Student: What is the target?

Tutor: An archaeal protein containing a UspA, or universal stress protein, domain. Its site combines a helix carrying hydrophobic and basic side chains, hydrophobic strand residues, and neighbouring loops.

Student: Here is the target sequence, possibly just one domain: MPHPNLNILFVIRGTMNGDMGRILRILAPTSGSYAAERNAPMIMRIAKRLGAEVVAVHIRVKGQDREGDMPLQIFAREAEREGVKCTLIPAEGEVAPTIISLARFHRADIILMGATEGSFVASWILDEIAKKTSIPVLLLPFSD

And here is the starting minibinder: MESLLEQIAKLLRLLKANGKDKEEIEKEIEKVEKKVEKLDDEDKEIFSPFIRMFKRRVKKISD

The two are predicted to dock like this:
């Protein structure tokens, strides 16, 4: 297994110890480019204010990939604009299990989604996530 | 602002890491809420949703 990336050395010192000094990590699942365009700017503003890193996850439906890498490239663009470290994860699978698995694997401190992901995440999916993990979930209202 | 960031990080981790000390979490939320109330409108927009989420989560802690 490769060692952690050297470009995150300051993050590693906190993360490896598990203390309160480690960098916060946000998991940001997205259903596609439309949602990413609407949500990524606010997500990166939040990440910047918190001094957090973002793990952006595009969850595709059953082998469909009509958008290619566009949803994640939107997150990358907004992360660069705000100076936020962003890891880009393409994924495929059922929404709630995939979110839970990736949040655990990446040791997310919070799962953060915009309200436009609401058509992507039904209320029972949010309940399922909350039931199966203690990782906080925040669904931000989309600004009108 | 650094103190506020540390307190938000603490709350997120208390809630994530099987944080069942309801009284400790409630006291920390009060401290954070007091600081958020003093922020300008832009920062309130960013942090107020966290306060609401913390309050919802702590209500579900038994005890």
């Amino acid at each position: 297994m490769p060692h952690p990336n050297l470009n995150i050395l300051f993050v590693i010192r906190g993360t490896m110890n598990g203390d309160m000094g480690r960098i916060l990590r946000i998991l940001a699942p997205t259903s596609g480019s439309y949602a990413a365009e609407r949500n990524a700017p606010m997500i990166m503003r939040i990440a910047k204010r918190l001094g957090a890193e973002v793990v952006a996850v595009h969850i595709r439906v059953k082998g469909q990939d009509r958008e290619g890498d566009m949803p994640l490239q939107i997150f990358a663009r907004e992360a660069e604009r705000e100076g936020v470290k962003c890891t880009l994860i393409p994924a495929e699978g059922e929404v709630a299990p995939t979110i839970i698995s990736l949040a655990r694997f990446h040791r997310a401190d919070i799962i953060l989604m915009g309200a436009t992901e609401g058509s992507f995440v039904a209320s029972w999916i949010l309940d399922e996530i909350a039931k199966k993990t203690s990782i906080p979930v925040l669904l931000l209202p989309f600004s009108d | 602002m650094e103190s506020l960031l540390e307190q938000i990080a603490k709350l997120l981790r208390l809630l994530k890491a099987n944080g069942k000390d309801k009284e400790e979490i409630e006291k920390e939320i009060e401290k954070v809420e007091k600081k958020v109330e003093k922020l300008d409108d832009e920062d309130k927009e960013i942090f107020s949703p966290f306060i609401r989420m913390f309050k919802r989560r702590v209500k579900k802690i038994s005890d």

How do they meet?

Tutor: Every structure and binding effect here is predicted, and none is measured. The binder's helix 1 lies against the target's Leu24, Leu50, Ile110 and Pro136, with polar contacts around Asp109. Its helix 3 covers the target's Met42, Ile46, Leu50 and Leu138, and pairs acidic residues with Arg45 and Arg49. Each mutant is compared with the reference, the best binder so far.

Student: What happens with Leu15→Glu/Glu42→Asp?

Tutor: The modelled interface deteriorates sharply, and no reliable pose emerges. In the reference, binder Leu15 grazes the target's Ser134 and Pro136, while Glu42 forms salt bridges with the target's Arg45 and Arg49. A new charge near proline or a shorter acid could be responsible; the pair cannot tell us which.

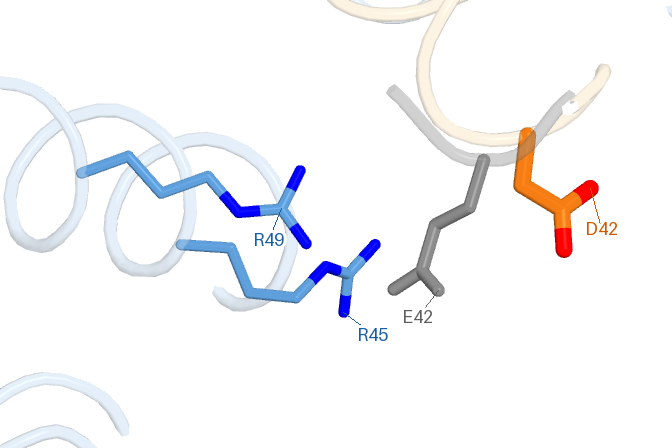
Glu42→Asp beside target Arg45 and Arg49, with the old side chain gray, the new one orange and target residues blue. In every panel, a dashed line is a polar contact in that particular model; the discussion ignores those that don't recur across predictions.

Student: And Lys16→Arg, in helix 1?

Tutor: The modelled interface deteriorates greatly. Arginine keeps lysine's hydrogen bonds to the target's Ala108 and Ser134 and adds packing on Pro136, but loses the salt bridge with Asp109. Positive charge alone is apparently insufficient: lysine's compact tip may fit where a broad guanidinium group cannot.

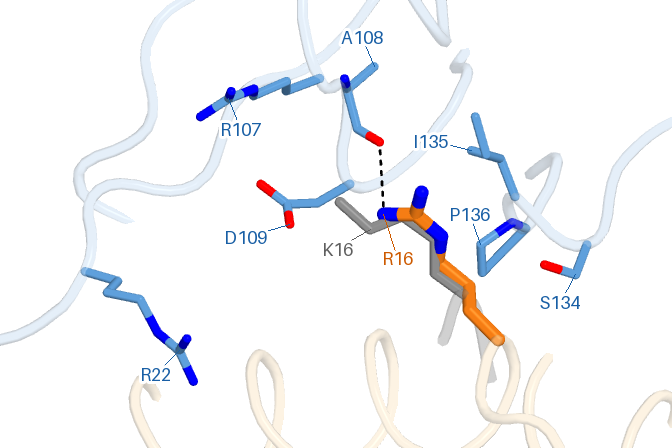
Lys16→Arg with target Ala108, Asp109, Ser134 and Pro136.

Student: How does Lys16→Tyr/Ile46→Met fare?

Tutor: There is a large deterioration in the modelled interface, with no dependable placement. Tyrosine cannot supply lysine's charge to target Asp109, and methionine replaces a branched residue resting on the target's Ile46 and Arg49. Their separate effects are unresolved here.

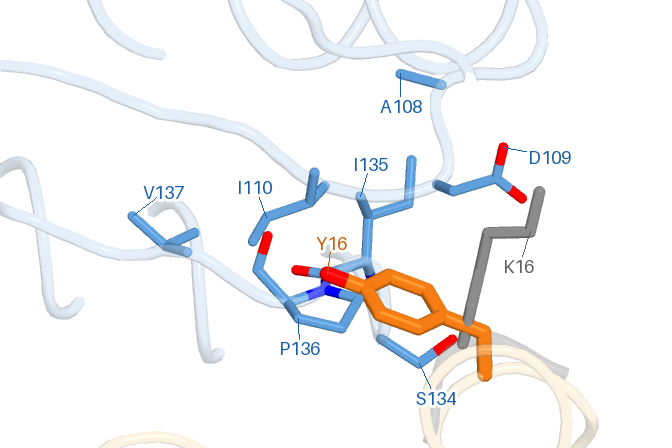
Lys16→Tyr laid onto the reference pose, near target Ala108, Asp109 and Ser134.

Student: What about Arg13→Phe/Lys16→Arg?

Tutor: The modelled interface deteriorates badly, leaving the pose uncertain. Binder Arg13 normally pairs with target Asp109 and hydrogen-bonds to the backbone of Ile23, neither of which a phenyl ring can do. But Lys16→Arg is costly alone, so phenylalanine's share is unknown.

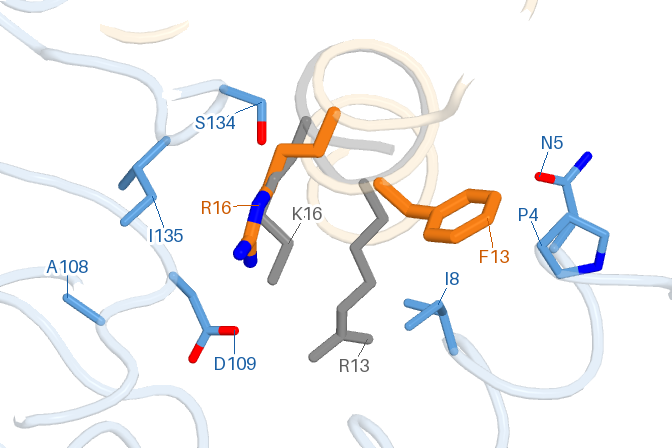
Arg13→Phe/Lys16→Arg with target Pro4, Asn5, Ile8 and Asp109.

Student: And Lys10→Met/Phe47→Val?

Tutor: Here the modelled interface deteriorates severely, and the binder finds no convincing position. Its Lys10 has no persistent target contact, whereas its Phe47 rests against target Leu50. Valine may be too short to cover that leucine, though neither swap is isolated.

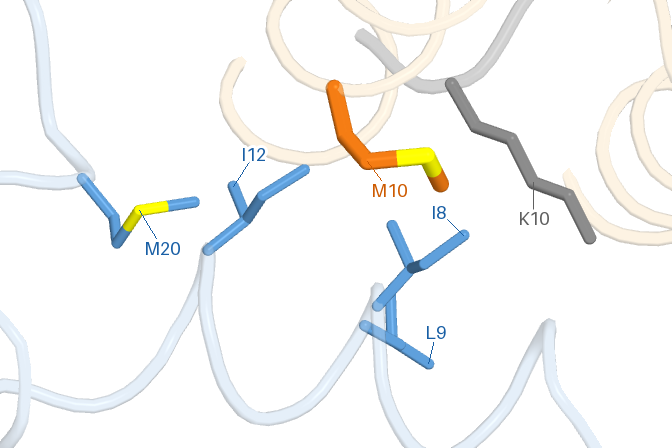
Lys10→Met with target Ile8, Leu9, Ile12 and Met20.

Student: What does Leu12→Lys/Arg57→Tyr do?

Tutor: It makes the modelled interface deteriorate steeply, with no trustworthy pose. Binder Leu12 nestles among the target's Leu24, Ile110 and Pro136, where burying a charge should be costly. Tyrosine also replaces the arginine that hydrogen-bonds to target Ser134's backbone, so either could contribute.

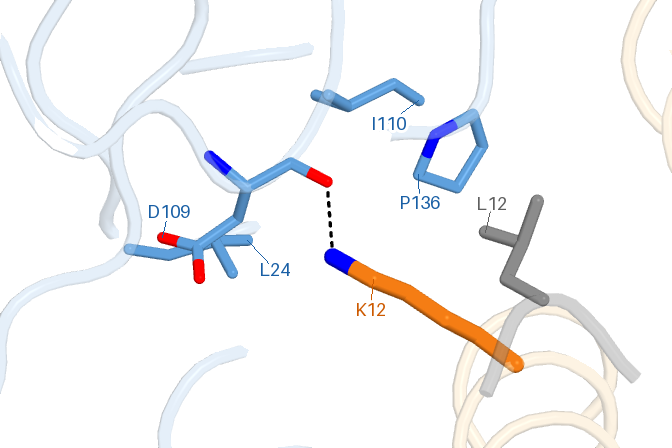
Leu12→Lys with target Leu24, Asp109, Ile110 and Pro136.

Student: How about Met53→Ala, in helix 3?

Tutor: The modelled interface deteriorates markedly. Methionine spans the target's Pro136 and Leu138; alanine reaches only Leu138. New contacts appear elsewhere, but binder Leu12 loses target Pro136, and binder Lys16 loses Ser134 and Ile135. The long side chain probably helps seat helix 1 too.

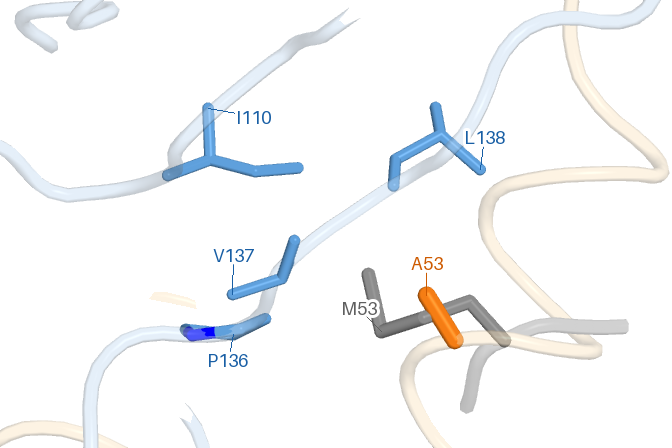
Met53→Ala with target Ile110, Pro136, Val137 and Leu138.

Student: And Arg13→Ile?

Tutor: A large deterioration of the modelled interface follows. Isoleucine touches target Val11, but gives up the salt bridge with Asp109 and the hydrogen bond to Ile23. Those polar links seem to outweigh any relief from removing a positive charge near target Arg22.

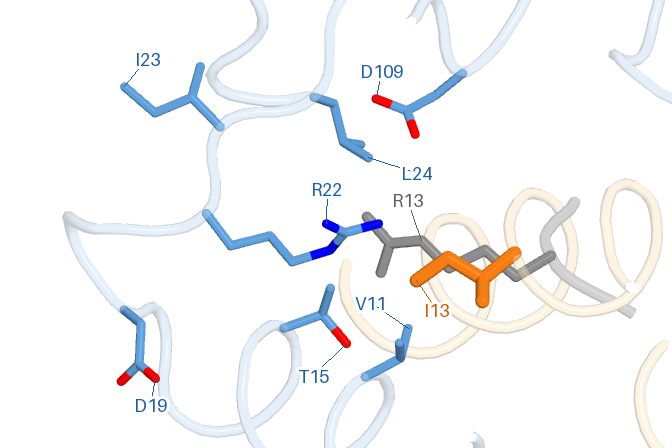
Arg13→Ile with target Val11, Arg22, Ile23 and Asp109.

Student: What comes of Arg57→Lys?

Tutor: The modelled interface deteriorates, though less drastically. Lysine retains the hydrogen bond to target Ser134's backbone and adds packing on Pro136, while binder Leu5 picks up target Arg49. These contacts do not explain the decline.

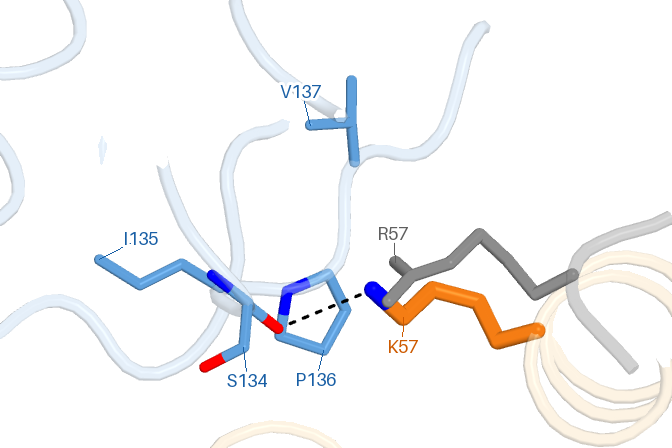
Arg57→Lys with target Ser134, Ile135 and Pro136.

Student: And Lys16→Met?

Tutor: The modelled interface deteriorates heavily, and no pose is credible. Methionine is similarly long and flexible, but lacks the ammonium group that engages target Asp109 and the backbone of Ala108. Shape alone seems insufficient too.

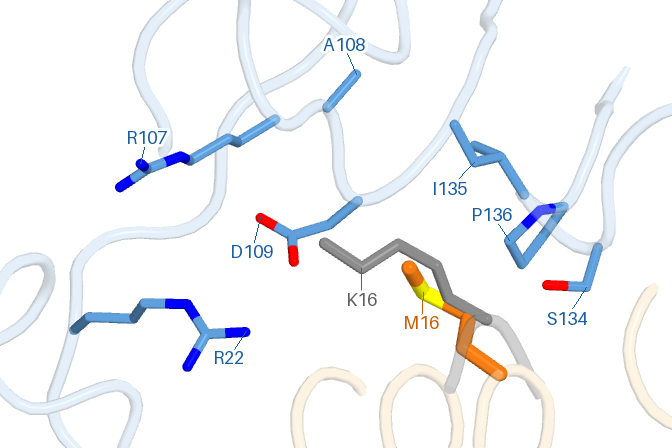
Lys16→Met laid onto the reference pose, near target Ala108, Asp109 and Ile135.

Student: What about Phe50→Tyr, in helix 3?

Tutor: The deterioration in the modelled interface is large, with no secure docking. Binder Phe50 sits in a hydrophobic patch formed by the target's Ile46, Leu50, Ile110 and Leu138. An added hydroxyl probably finds neither room nor a hydrogen-bonding partner there.

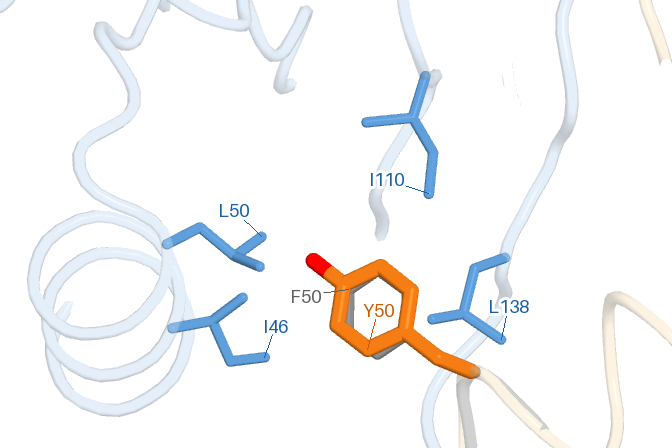
Phe50→Tyr laid onto the reference pose, among target Ile46, Leu50, Ile110 and Leu138.

Student: And Lys16→Tyr by itself?

Tutor: The modelled interface deteriorates sharply, again without a believable pose, so this swap needs no help from Ile46→Met to do harm. Arginine, methionine and tyrosine all fall short, suggesting that the target's loops around Asp109 require both lysine's charge and its slim shape.

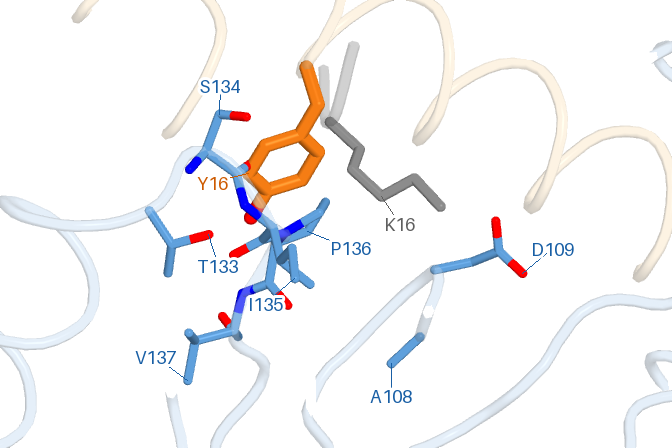
Lys16→Tyr laid onto the reference pose, near target Asp109, Thr133 and Ile135.

Student: How does Phe47→Ile/Pro49→Ala turn out?

Tutor: The modelled interface deteriorates. Isoleucine loses phenylalanine's contact with target Leu50, and alanine merely brushes target Leu138, where proline lay against both Leu138 and Leu140. Binder Leu15 gains target Pro136, but thinner packing along helix 3 plausibly dominates. Neither swap can be singled out.

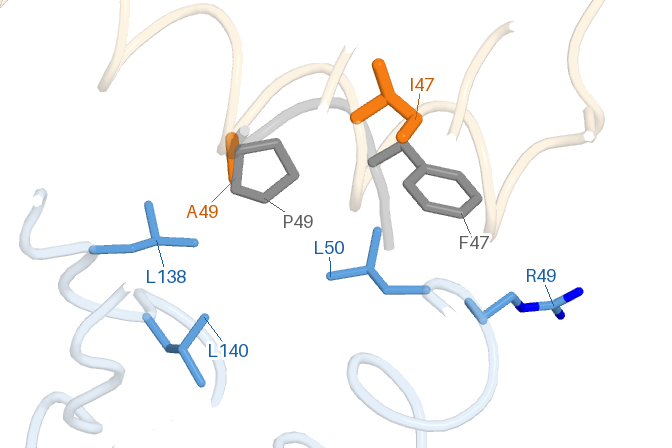
Phe47→Ile/Pro49→Ala with target Arg49, Leu50, Leu138 and Leu140.

Student: And Leu5→Tyr/Ile46→Val?

Tutor: The modelled interface improves, and this mutant becomes the reference. Tyrosine keeps leucine's contact with target Leu50 and extends to Arg49, whose long side chain suits an aromatic neighbour. Valine rests on target Met42 instead of Ile46 and Arg49. Binder Phe47 also gains target Arg49, although binder Glu42 loses its salt bridge with Arg45. Aromatic cover of Arg49 may help, but the credit belongs to the pair.

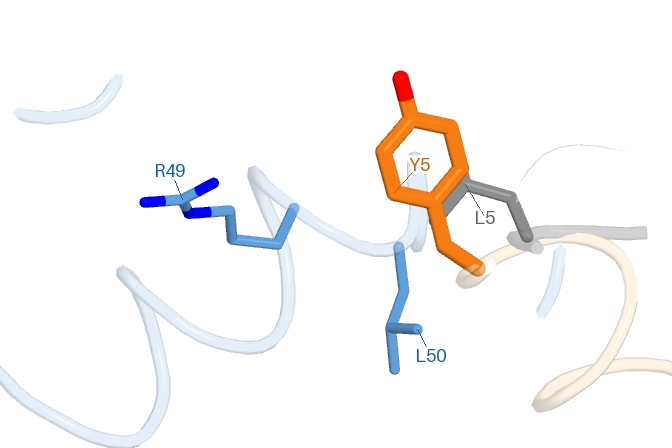
Leu5→Tyr with target Arg49 and Leu50.

Student: What does Gln7→Phe/Arg57→Ile do to that reference?

Tutor: Its modelled interface deteriorates greatly, and the pose becomes unreliable. Binder Gln7 has no lasting target contact, while isoleucine's side chain cannot reproduce Arg57's hydrogen bond to target Ser134. That loss is a plausible cause, but an exposed phenylalanine could matter too.

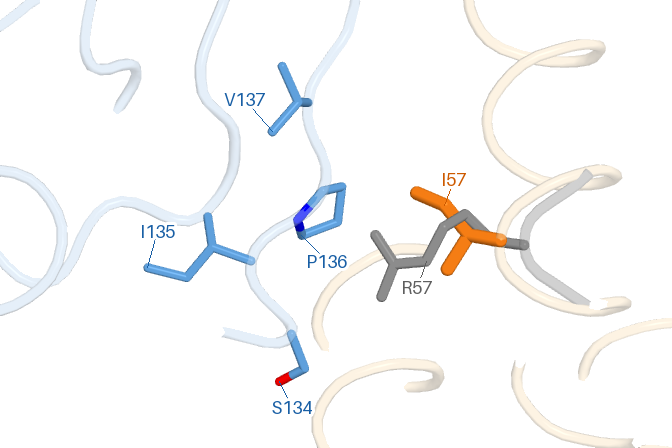
Arg57→Ile laid onto the reference pose, near target Ser134, Ile135 and Pro136.

Student: And Glu28→Ile/Met53→Ala?

Tutor: The modelled interface deteriorates substantially, and the binder shifts. Position 28, in helix 2, makes no regular target contact with either residue. Alanine gives up methionine's packing on target Pro136 and only skims Leu138. Binder Glu42 regains target Arg45 and Pro49 reaches Pro141, apparently without compensating. The result resembles the earlier Met53→Ala mutant.

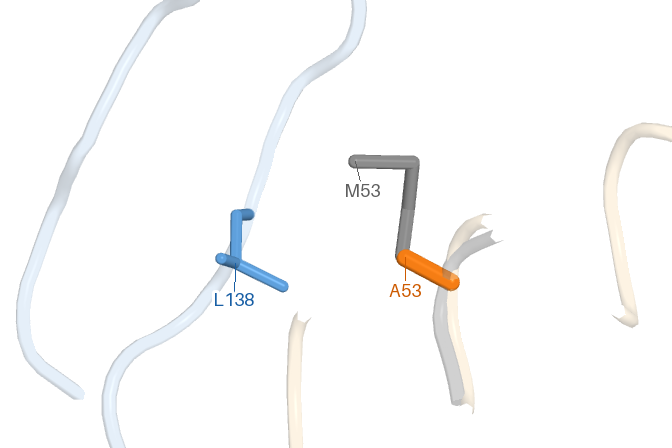
Met53→Ala near target Leu138, with the old binder laid onto the new pose.

Student: What about Lys10→Asn, in helix 1?

Tutor: It causes the modelled interface to deteriorate. Lysine has no stable target partner, and asparagine just grazes target Met20, so contacts offer little explanation. Asparagine's weaker preference for helices might contribute.

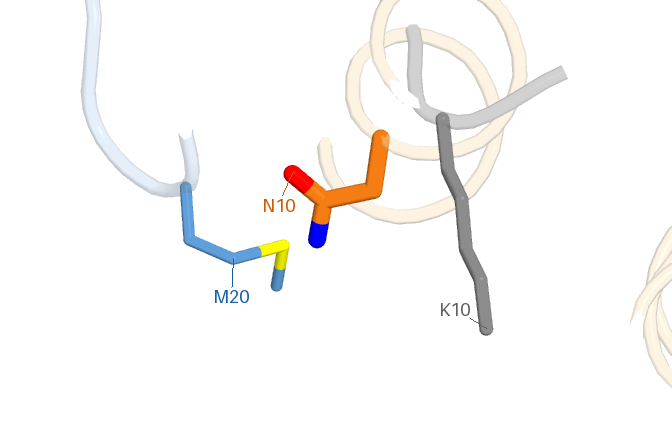
Lys10→Asn near target Met20.

Student: And Leu14→Val, in the same helix?

Tutor: With this swap the modelled interface improves, giving a new reference that also retains Tyr5 and Val46. Neither leucine nor valine consistently touches the target. However, binder Glu42 recovers its salt bridge with target Arg45, and binder Phe47 gains target Ile46. The smaller side chain may subtly adjust how the binder's helices settle.

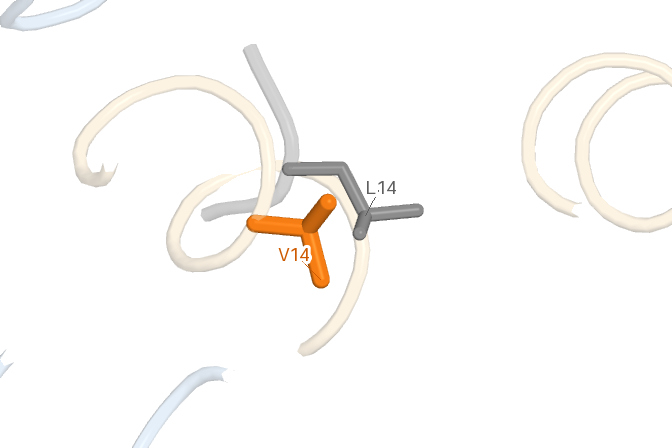
Leu14→Val, with no target residue close enough to be drawn.

Student: How does Met53→Ala fare on this reference?

Tutor: The modelled interface deteriorates strongly. Alanine keeps target Leu138 but loses Pro136. Binder Lys16 and Arg57 gain contacts, yet binder Arg13 loses its links to the target's Ile23 and Asp109. In every background tried, this swap leaves Pro136 without methionine's cover, which likely unsettles the surrounding interface.

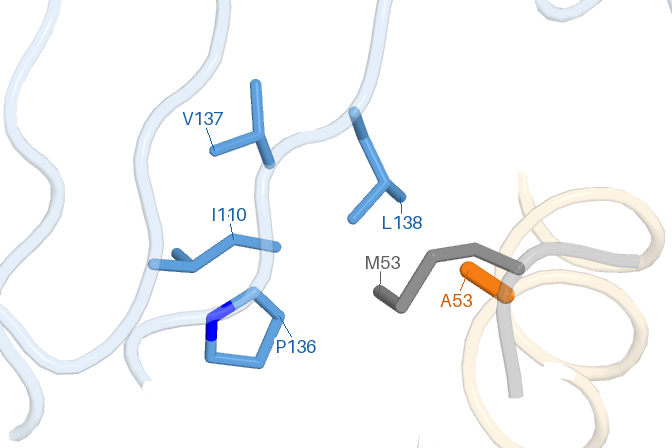
Met53→Ala with target Ile110, Pro136, Val137 and Leu138.

Student: Which design comes out best overall?

Tutor: The one carrying Leu5→Tyr/Leu14→Val/Ile46→Val. Its modelled interface improves greatly over the start and is predicted with confidence. Its sequence is: MESLYEQIAKLLRVLKANGKDKEEIEKEIEKVEKKVEKLDDEDKEVFSPFIRMFKRRVKKISD

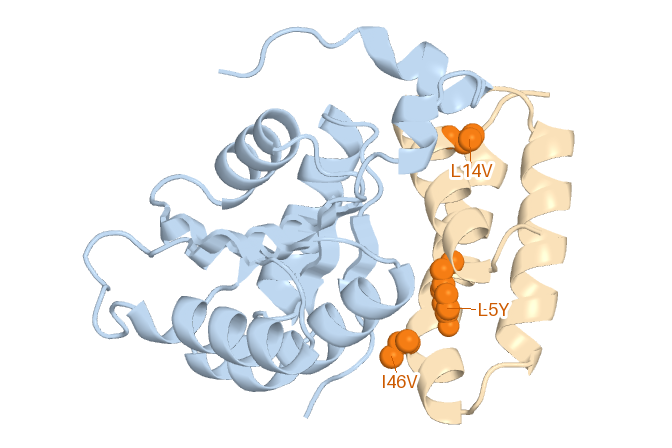
The final complex, with the target pale blue, the binder pale orange and the side chains that differ from the start as orange spheres.

Student: So what does this target want from a binder?

Tutor: The predictions favor a hydrophobic centre with precisely placed charges around it. The binder's Leu12, Phe50 and Met53 cover the target's Leu24, Ile46, Ile110, Pro136 and Leu138. Position 50 prefers a ring without a hydroxyl, and position 53 appears to need methionine's reach.

At the edge, they favor the binder's Arg13 and Lys16 beside target Asp109 and nearby backbone, and Arg57 beside Ser134. Along the target's helix, the best design places its Tyr5 and Phe47 against Arg49 and Leu50, its Val46 against Met42 and Ile46, and its acidic Glu42 and Asp43 against Arg45 and Arg49. Support for Tyr5 and Val46 is joint, while Val14 seems to help indirectly.

The predictions argue against removing the charge at binder position 13 or 16, exchanging lysine and arginine at 16 or 57, and putting asparagine at 10. More tentatively, because the swaps come in pairs, they discourage burying a charge at 12 or shrinking the side chains at 47 and 49.